# Reviewing a nanobody interface with a DUF2442 protein

The target was a DUF2442 domain-containing protein from the cyanobacterial family Leptolyngbyaceae.

Target sequence: MKLNEAVAVRYRRETKAVVVSFADGSQSSWPVRLLEMTKRTDDGYVAIAPNDDELSAVELFGSDAIVWDELGQIFRIEDLQNHIYGRKAWMESLSASVVS

Starting nanobody: DVQLQESGGGSVQAGGSLTLSCTASGLDLKDRVVGWYRQAPGKERELIATILLKGSTNYKDSVQGRFIITRDNTGDNTKSTVTLQMNRLKPEDTAVYYCNTKRKGSTTETWGQGTRVTVSS

This is the structural model for those sequences.
């Protein structure tokens, strides 16, 4: 068993954040607003804004990723731990948002 | 019981390409989240590519832009195959590659034997 294996995930409505619990008893939390939430269309990706009920359906994929099957979203836990919340363009928009 | 079967591994020179395939017995992959993992000698198994029911994909940074995960649902047959197209291979891609799937209504995790990929410089 890995030292810091993810063992559970949940969505917290009060903070609008996803929380991952690890085997060593630690937790990590990420506000959903940081995550690139999109759906695929013929012309590319379009942003979506899921409601609390949709976000509550988050599950683990193995010990390595969190998924929202109905939303078509997946985030690798290693990426989240490294502050990677989406594709390159999304990440650039987060760091560049001050100039809007 | 679900059995996953990986194929398509082999030896290739750096810069080359390989296509891995994943099939399952006991279920159809078309309705499942499927992930490709790899394990290099002396390292932990890592998730490198994932495809969801609706075709959304996610990649580890080290393979982004070089590897492509797809679900093949062509033909009359109802079996889906999930593939990993690996391009511009590097020696650090040398590993045993495994597929795995999230099963509805089950907490059982099953790993196949994997398929070995060796990339020589």
């Amino acid at each position: 068993m890995k030292l810091n294996e993810a063992v559970a995930v949940r969505y917290r409505r009060e903070t609008k954040a996803v929380v991952v619990s690890f085997a060593d008893g630690s937790q990590s939390s990420w506000p959903v607003r940081l995550l690139e939430m999109t759906k695929r269309t013929d012309d590319g990706y379009v942003a979506i804004a899921p409601n609390d009920d949709e976000l509550s359906a988050v599950e683990l994929f193995g010990s390595d990723a969190i998924v929202w099957d109905e939303l078509g979203q997946i985030f690798r836990i290693e990426d989240l731990q490294n502050h990677i919340y989406g594709r390159k363009a999304w990440m650039e928009s987060l760091s560049a948002s001050v100039v809007s | 019981d679900v059995q996953l079967q990986e194929s398509g591994g082999g030896s290739v020179q750096a810069g080359g390409s390989l296509t891995l395939s994943c099939t399952a017995s006991g279920l159809d992959l078309k309705d499942r989240v499927v992930g490709w993992y790899r394990q290099a000698p002396g390292k932990e198994r890592e998730l490198i590519a994932t495809i969801l029911l609706k075709g959304s994909t996610n990649y580890k940074d080290s393979v982004q832009g070089r590897f492509i995960i797809t679900r093949d649902n062509t033909g009359d047959n109802t079996k889906s195959t999930v593939t990993l197209q690996m391009n511009r291979l590097k020696p650090e891609d040398t590993a045993v590659y495994y597929c795995n799937t999230k099963r509805k209504g089950s907490t059982t995790e099953t790993w196949g034997q994997g398929t070995r990929v060796t990339v020589s410089s």

The site lay mostly on strands, where the target's hydrophobic F61, V67 and I74 sat among charged residues, including E59, D64 and R76. The nanobody covered F61 with V33 from CDR1, framework residues Y37 and L47, and K102 from CDR3, while CDR2 lay against I74. Numbering is sequential along each chain and follows no antibody scheme.

All structures and binding changes were computed predictions, not laboratory measurements.

## Step 1: E109Y

The CDR3 swap E109Y left predicted binding about the same. Neither glutamate nor tyrosine held a steady target contact, and new packing of binder T50 and T108 against target F61 brought no evident benefit. The starting design remained the running best.

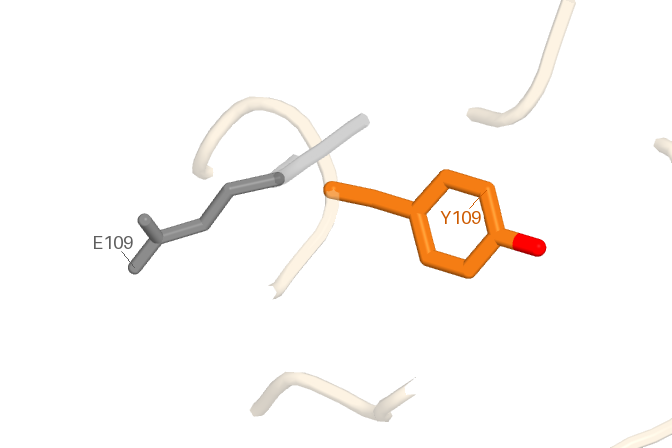
E109Y, with the old side chain gray and the new one orange; target residues, blue in close-ups, are too distant to appear here. Dashes in these pictures mark polar contacts in a single prediction; a bond that most other predictions lack is treated as absent in the text.

## Step 2: L53T, N58S, K104A

With L53T, N58S and K104A, the nanobody was predicted to bind much more tightly. In CDR2, L53 had made no lasting contact, whereas T53 lay against target D69 and hydrogen-bonded to it through both backbone and side chain. S58 kept the asparagine's contact with target I74 but lost R76, and CDR3 position 104 stayed unengaged. A hydroxyl suits a carboxylate, making T53 a plausible contributor, though it was not tested alone. All three swaps were carried forward.

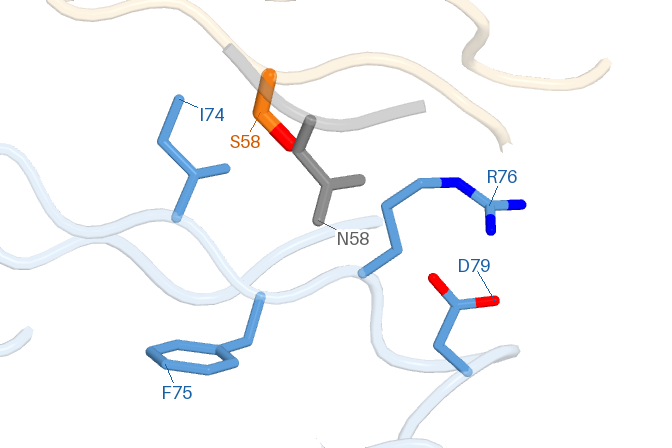
N58S with target I74, F75, R76 and D79.

## Step 3: L52K, S56L, K102H

Combining L52K, S56L and K102H gave a design predicted to bind much more weakly, and it was dropped. In CDR2, K52 hydrogen-bonded to target Q73 but lost leucine's packing on V67 and G72, while L56 moved from target G72 to R87. H102 added target E59 and V67 to its F61 contact. The nanobody shifted, separating its Y37 from target D64 and its V33 from F61. Placing a charge on hydrophobic surface may have contributed.

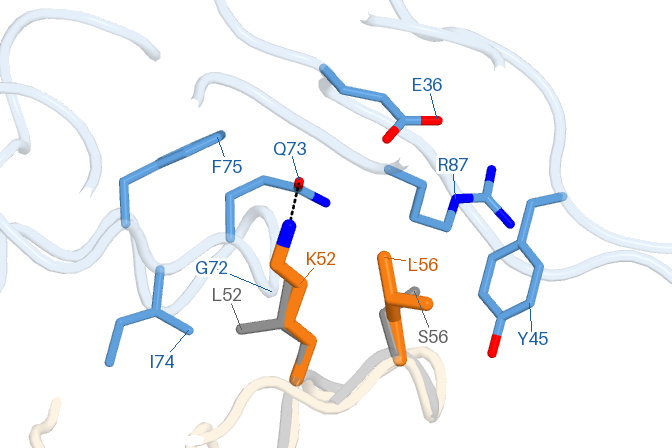
L52K and S56L, with the old binder overlaid on the new pose, near target G72, Q73, I74 and R87.

## Step 4: V33M

V33M alone was predicted to tighten binding and joined the running best. Valine had reached only target F61, but the longer, flexible methionine also touched V67 and D69, probably covering the patch more fully. CDR3 gained contacts too: A104 settled against target D69, and the G105 backbone hydrogen-bonded to target E59.

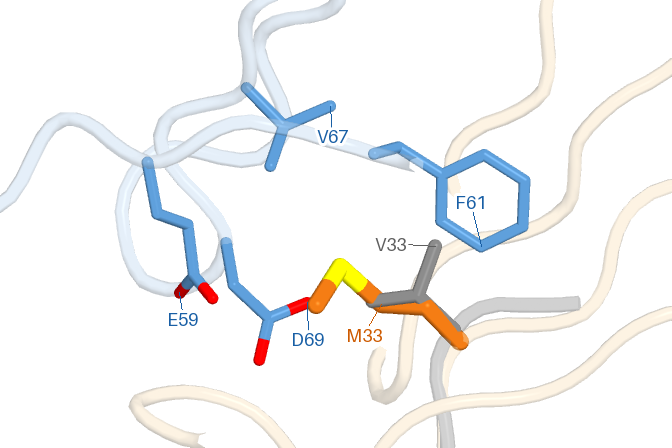
V33M with target E59, F61, V67 and D69.

## Step 5: R103F

The R103F variant was predicted to bind more weakly and was set aside. This CDR3 arginine had only grazed target E59, and phenylalanine found no stable partner. Binder M33 and K102 gained packing on E59, but the A104 and G105 contacts vanished, as did a hydrogen bond from binder S56 to target G72. Arginine may have supported the loop's shape or complemented the acidic surface.

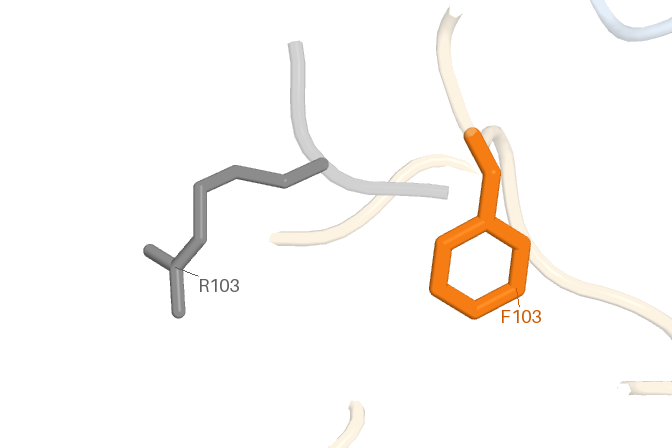
R103F, with the old binder overlaid on the new pose and no target residue close enough to draw.

## Step 6: K30R

K30R made no appreciable difference to predicted binding and was not kept. This CDR1 position stayed positively charged and had no steady hold on the target with either side chain.

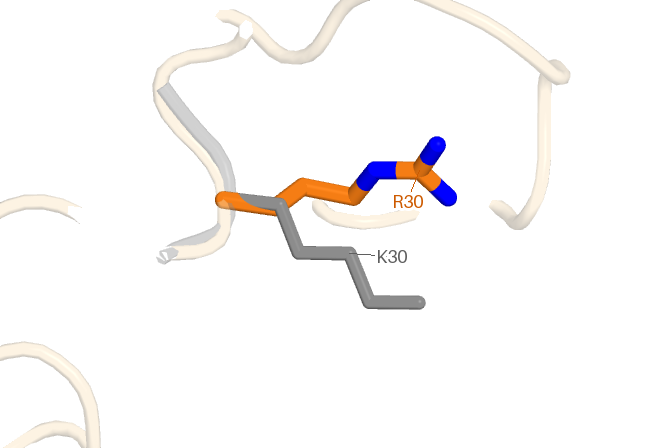
K30R, with no target residue close enough to draw.

## Step 7: S106Y

After S106Y, the nanobody was predicted to bind about as tightly as before. Serine and tyrosine both merely brushed target E59 from CDR3, so the ring apparently added no useful surface. The running best stood.

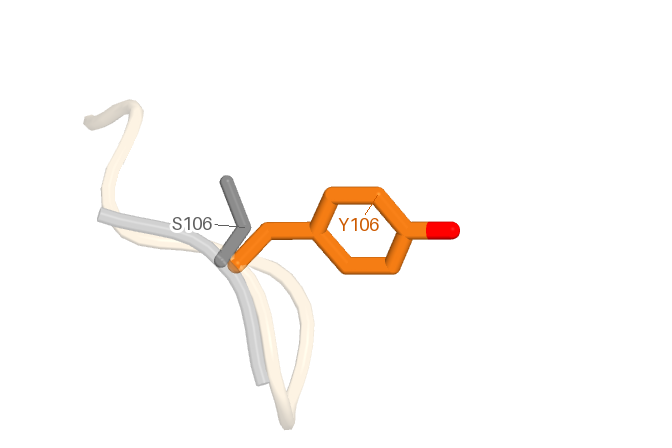
S106Y, with no target residue within drawing range.

## Step 8: T53L, Y59H, E109R

Together, T53L, Y59H and E109R were predicted to weaken binding greatly, and none was kept. L53 retained packing and the backbone bond to target D69 but lacked threonine's side-chain bond. Binder H59 lost tyrosine's faint touch on target R76, and R109 traded a hydrogen bond to the target's G62 backbone for packing there and a salt bridge with D64. Binder K102 also lost its bridge to target E59, and the S56 bond and A104 packing disappeared. These losses may have outweighed the new charge pair.

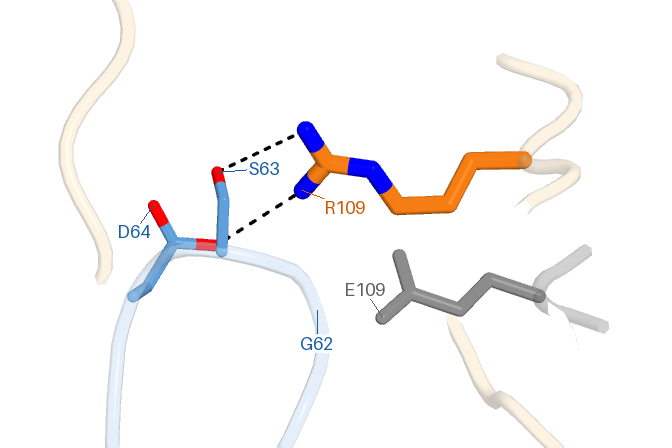
E109R, with the old binder overlaid on the new pose, beside target G62, S63 and D64.

## Step 9: M33F, T53L, E109Y

The design carrying M33F, T53L and E109Y was predicted to bind far more weakly and was discarded. Both aromatics preserved existing contacts, with F33 adding target E59 and Y109 adding packing on target F61 and G62. However, target D69 again lost the side-chain bond from binder position 53 and the packing from A104. Extra aromatic surface apparently could not compensate, although F33 might itself have been too bulky.

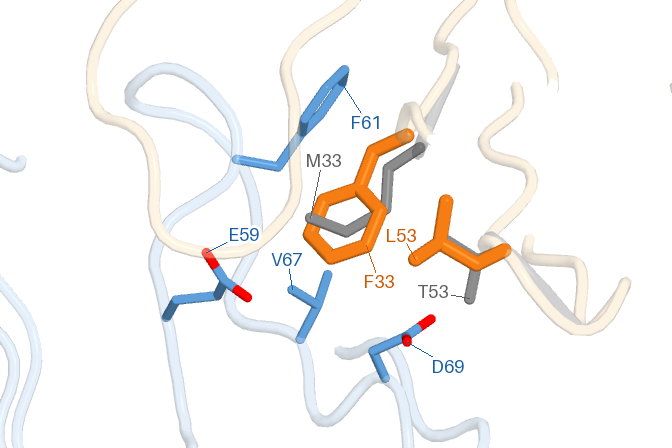
M33F and T53L with target E59, F61, V67 and D69.

## Step 10: T53V, K102R, E109D

T53V, K102R and E109D produced much weaker predicted binding, leaving the running best unchanged. Valine, shaped like threonine but without its hydroxyl, kept only the backbone bond to target D69. R102 paired with target D64 in place of E59, and the shorter D109 no longer reached target G62. Binder M33 and A104 also left D69, and G105 released E59. With both target acids losing partners, no single swap could be blamed.

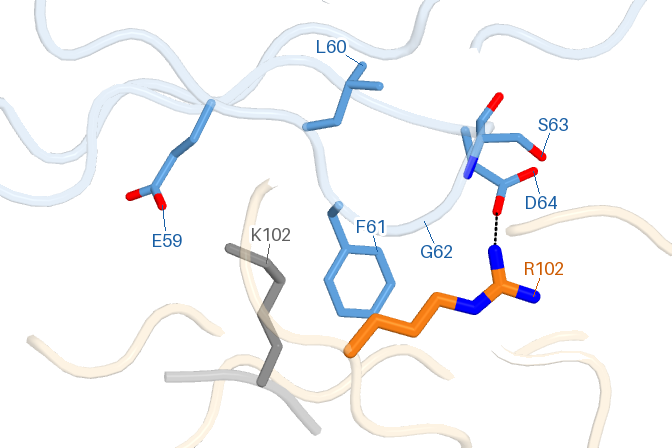
K102R with target E59, F61, G62 and D64.

## Step 11: T50V, T53H, S106R

With T50V, T53H and S106R, predicted binding held roughly level, and the swaps were not adopted. In CDR2, V50 added target F61 to its I74 contact. H53 lost the backbone bond to target D69 but kept packing and a side-chain hydrogen bond, while R106, like serine, only skimmed target E59. Set beside the leucine and valine variants, this suggested that position 53 benefited from a hydrogen-bonding side chain.

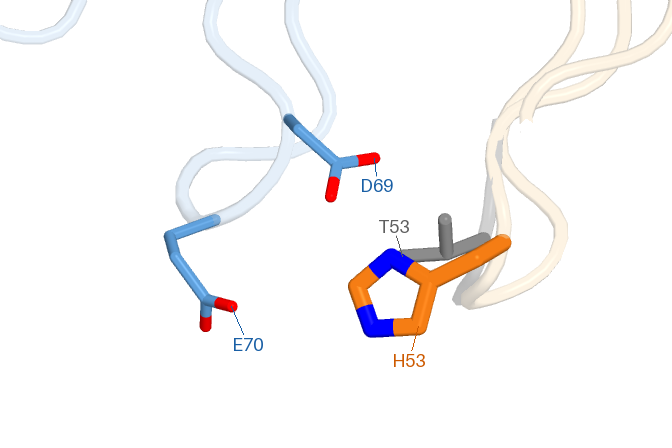
T53H with target D69 and E70.

## Step 12: S56Q

S56Q was predicted to bind about as well as the running best, which stayed in place. Glutamine still rested on target G72 but lost serine's hydrogen bond to its backbone, suggesting that this bond was dispensable.

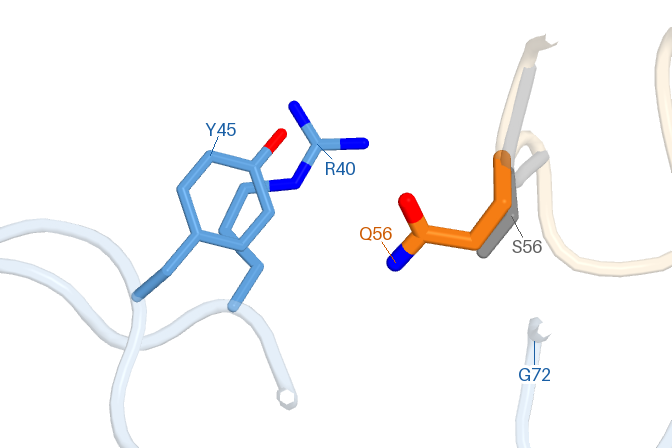
S56Q with target R40, Y45 and G72.

## Step 13: K30R, M33I, S58G

K30R, M33I and S58G yielded a design predicted to bind more tightly, and it became the running best. R30 stayed off the target, I33 kept target F61 and D69 but lost V67, and G58 only grazed target I74, where serine had packed. These contacts did not explain the gain. K30R had been neutral alone, which pointed tentatively to the other swaps.

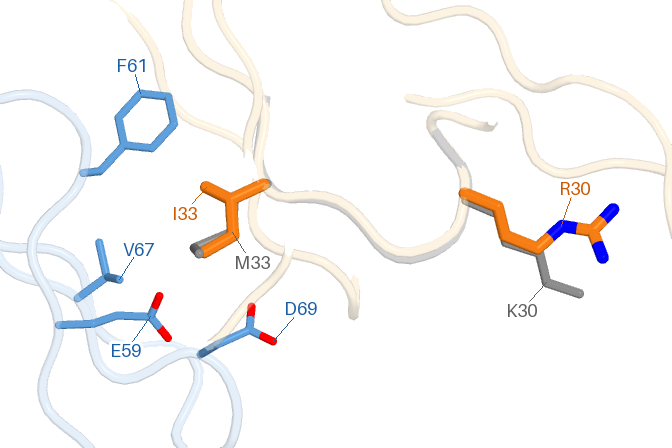
M33I and K30R with target E59, F61, V67 and D69.

## Step 14: I33Y, S56G, A104L

On receiving I33Y, S56G and A104L, the nanobody was predicted to bind much more weakly, so the set was dropped. Y33 added target V67, L104 kept alanine's contact with target D69, and G56 retained little of serine's packing on target G72. Elsewhere, salt bridges broke between binder K60 and target E78 and between binder K102 and target E59, and binder N100 left target F61. Two larger side chains near D69 may have disturbed the fit.

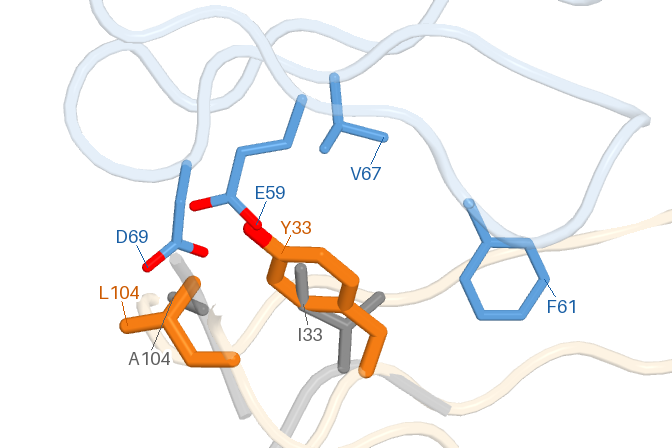
I33Y and A104L with target E59, F61, V67 and D69.

## Step 15: G35A, L52G, R103S

For G35A, L52G and R103S, the prediction was far weaker binding, and none was retained. L52 had spanned target V67, D69, G72 and I74, whereas G35 and R103 had only lightly touched target F61 and E59, respectively. The variant could not be placed reliably, so its contacts were unknown. Removing the leucine side chain was a plausible but unproven cause.

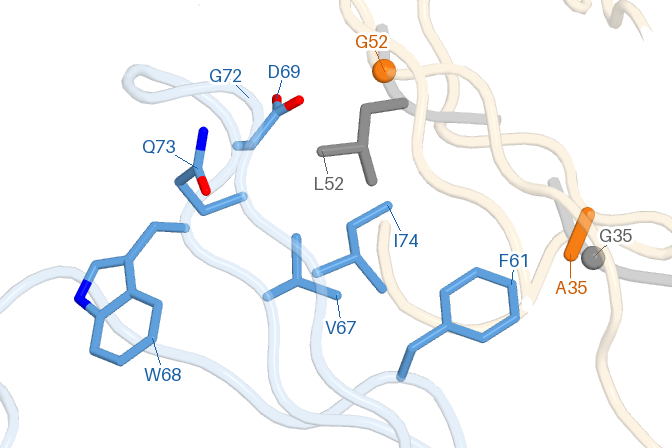
L52G and G35A with target F61, V67, D69, G72 and I74.

## Step 16: T50Y

The single swap T50Y was predicted to make the nanobody bind much more weakly and was rejected. Tyrosine kept threonine's contact with target I74 and also reached R76, but binder Y37 came off target F61, and binder E44 lost its salt bridge with target K2. Since valine had been tolerated in step 11, the ring was probably too large for this position.

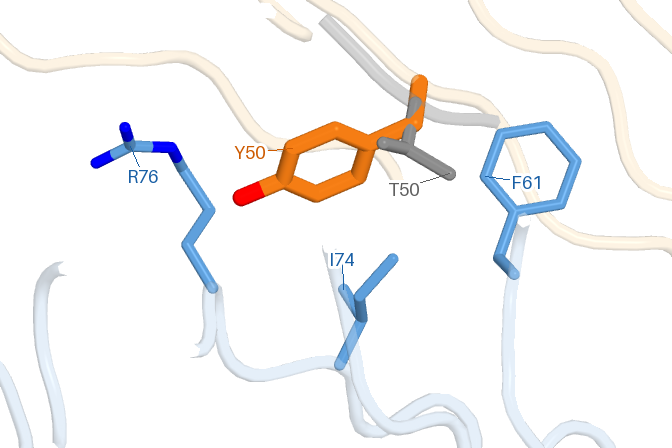
T50Y with target F61, I74 and R76.

## Step 17: L52N, A104H, G105K

A variant with L52N, A104H and G105K was predicted to bind far more weakly and was not kept. The polar N52 held target G72 and I74 but lost V67 and D69. In CDR3, H104 and K105 gave up the contacts with target D69 and E59. The nanobody repositioned, parting its E44 from target K2 and its N100 from F61. Changes in either loop could have been responsible.

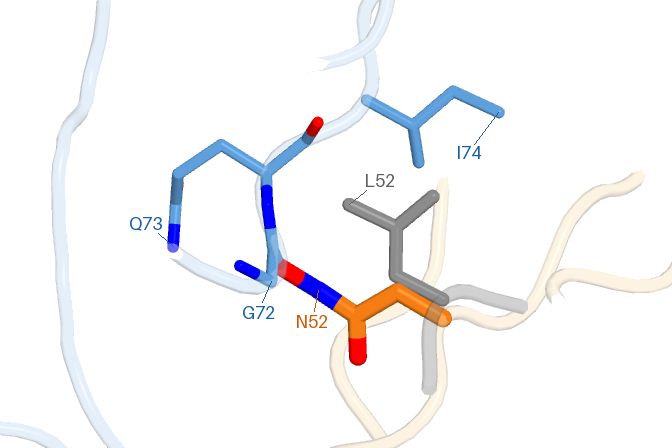
L52N, with the old binder overlaid on the new pose, beside target G72, Q73 and I74.

## The final design and what the target wants

The best design overall came from step 13. It carried K30R, V33I, L53T, N58G and K104A and was predicted to bind much more tightly than the start, with a confidently modelled interface.

Final nanobody: DVQLQESGGGSVQAGGSLTLSCTASGLDLRDRIVGWYRQAPGKERELIATILTKGSTGYKDSVQGRFIITRDNTGDNTKSTVTLQMNRLKPEDTAVYYCNTKRAGSTTETWGQGTRVTVSS

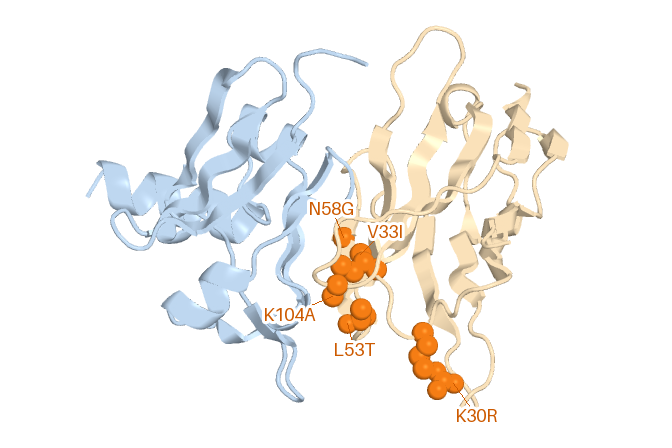
The final complex, with the target pale blue, the binder pale orange and side chains that differ from the start as orange spheres.

The predictions favored moderately sized hydrophobic cover over target F61, V67 and I74: isoleucine or methionine at binder position 33, leucine at 52 and a small residue at 50, alongside the unvaried framework residues Y37 and L47. Around that core, they favored polar partners for the target's acids. Target D69 was best served by a hydrogen-bonding threonine or histidine at binder position 53, with a small A104 alongside, and target E59 by binder K102 and the G105 backbone, with R103 retained nearby. Binder E44, K54 and K60 added salt bridges to target K2, E70 and E78, respectively.

Binder positions 30 and 106 tolerated the swaps tried. The predictions argued against tyrosine at 50 and phenylalanine at 103, each tested alone. On the less certain evidence of combined swaps, they also disfavored aromatics at 33, glycine or polar residues at 52, purely hydrophobic side chains at 53, replacement of K102, and added bulk at 104 or 105.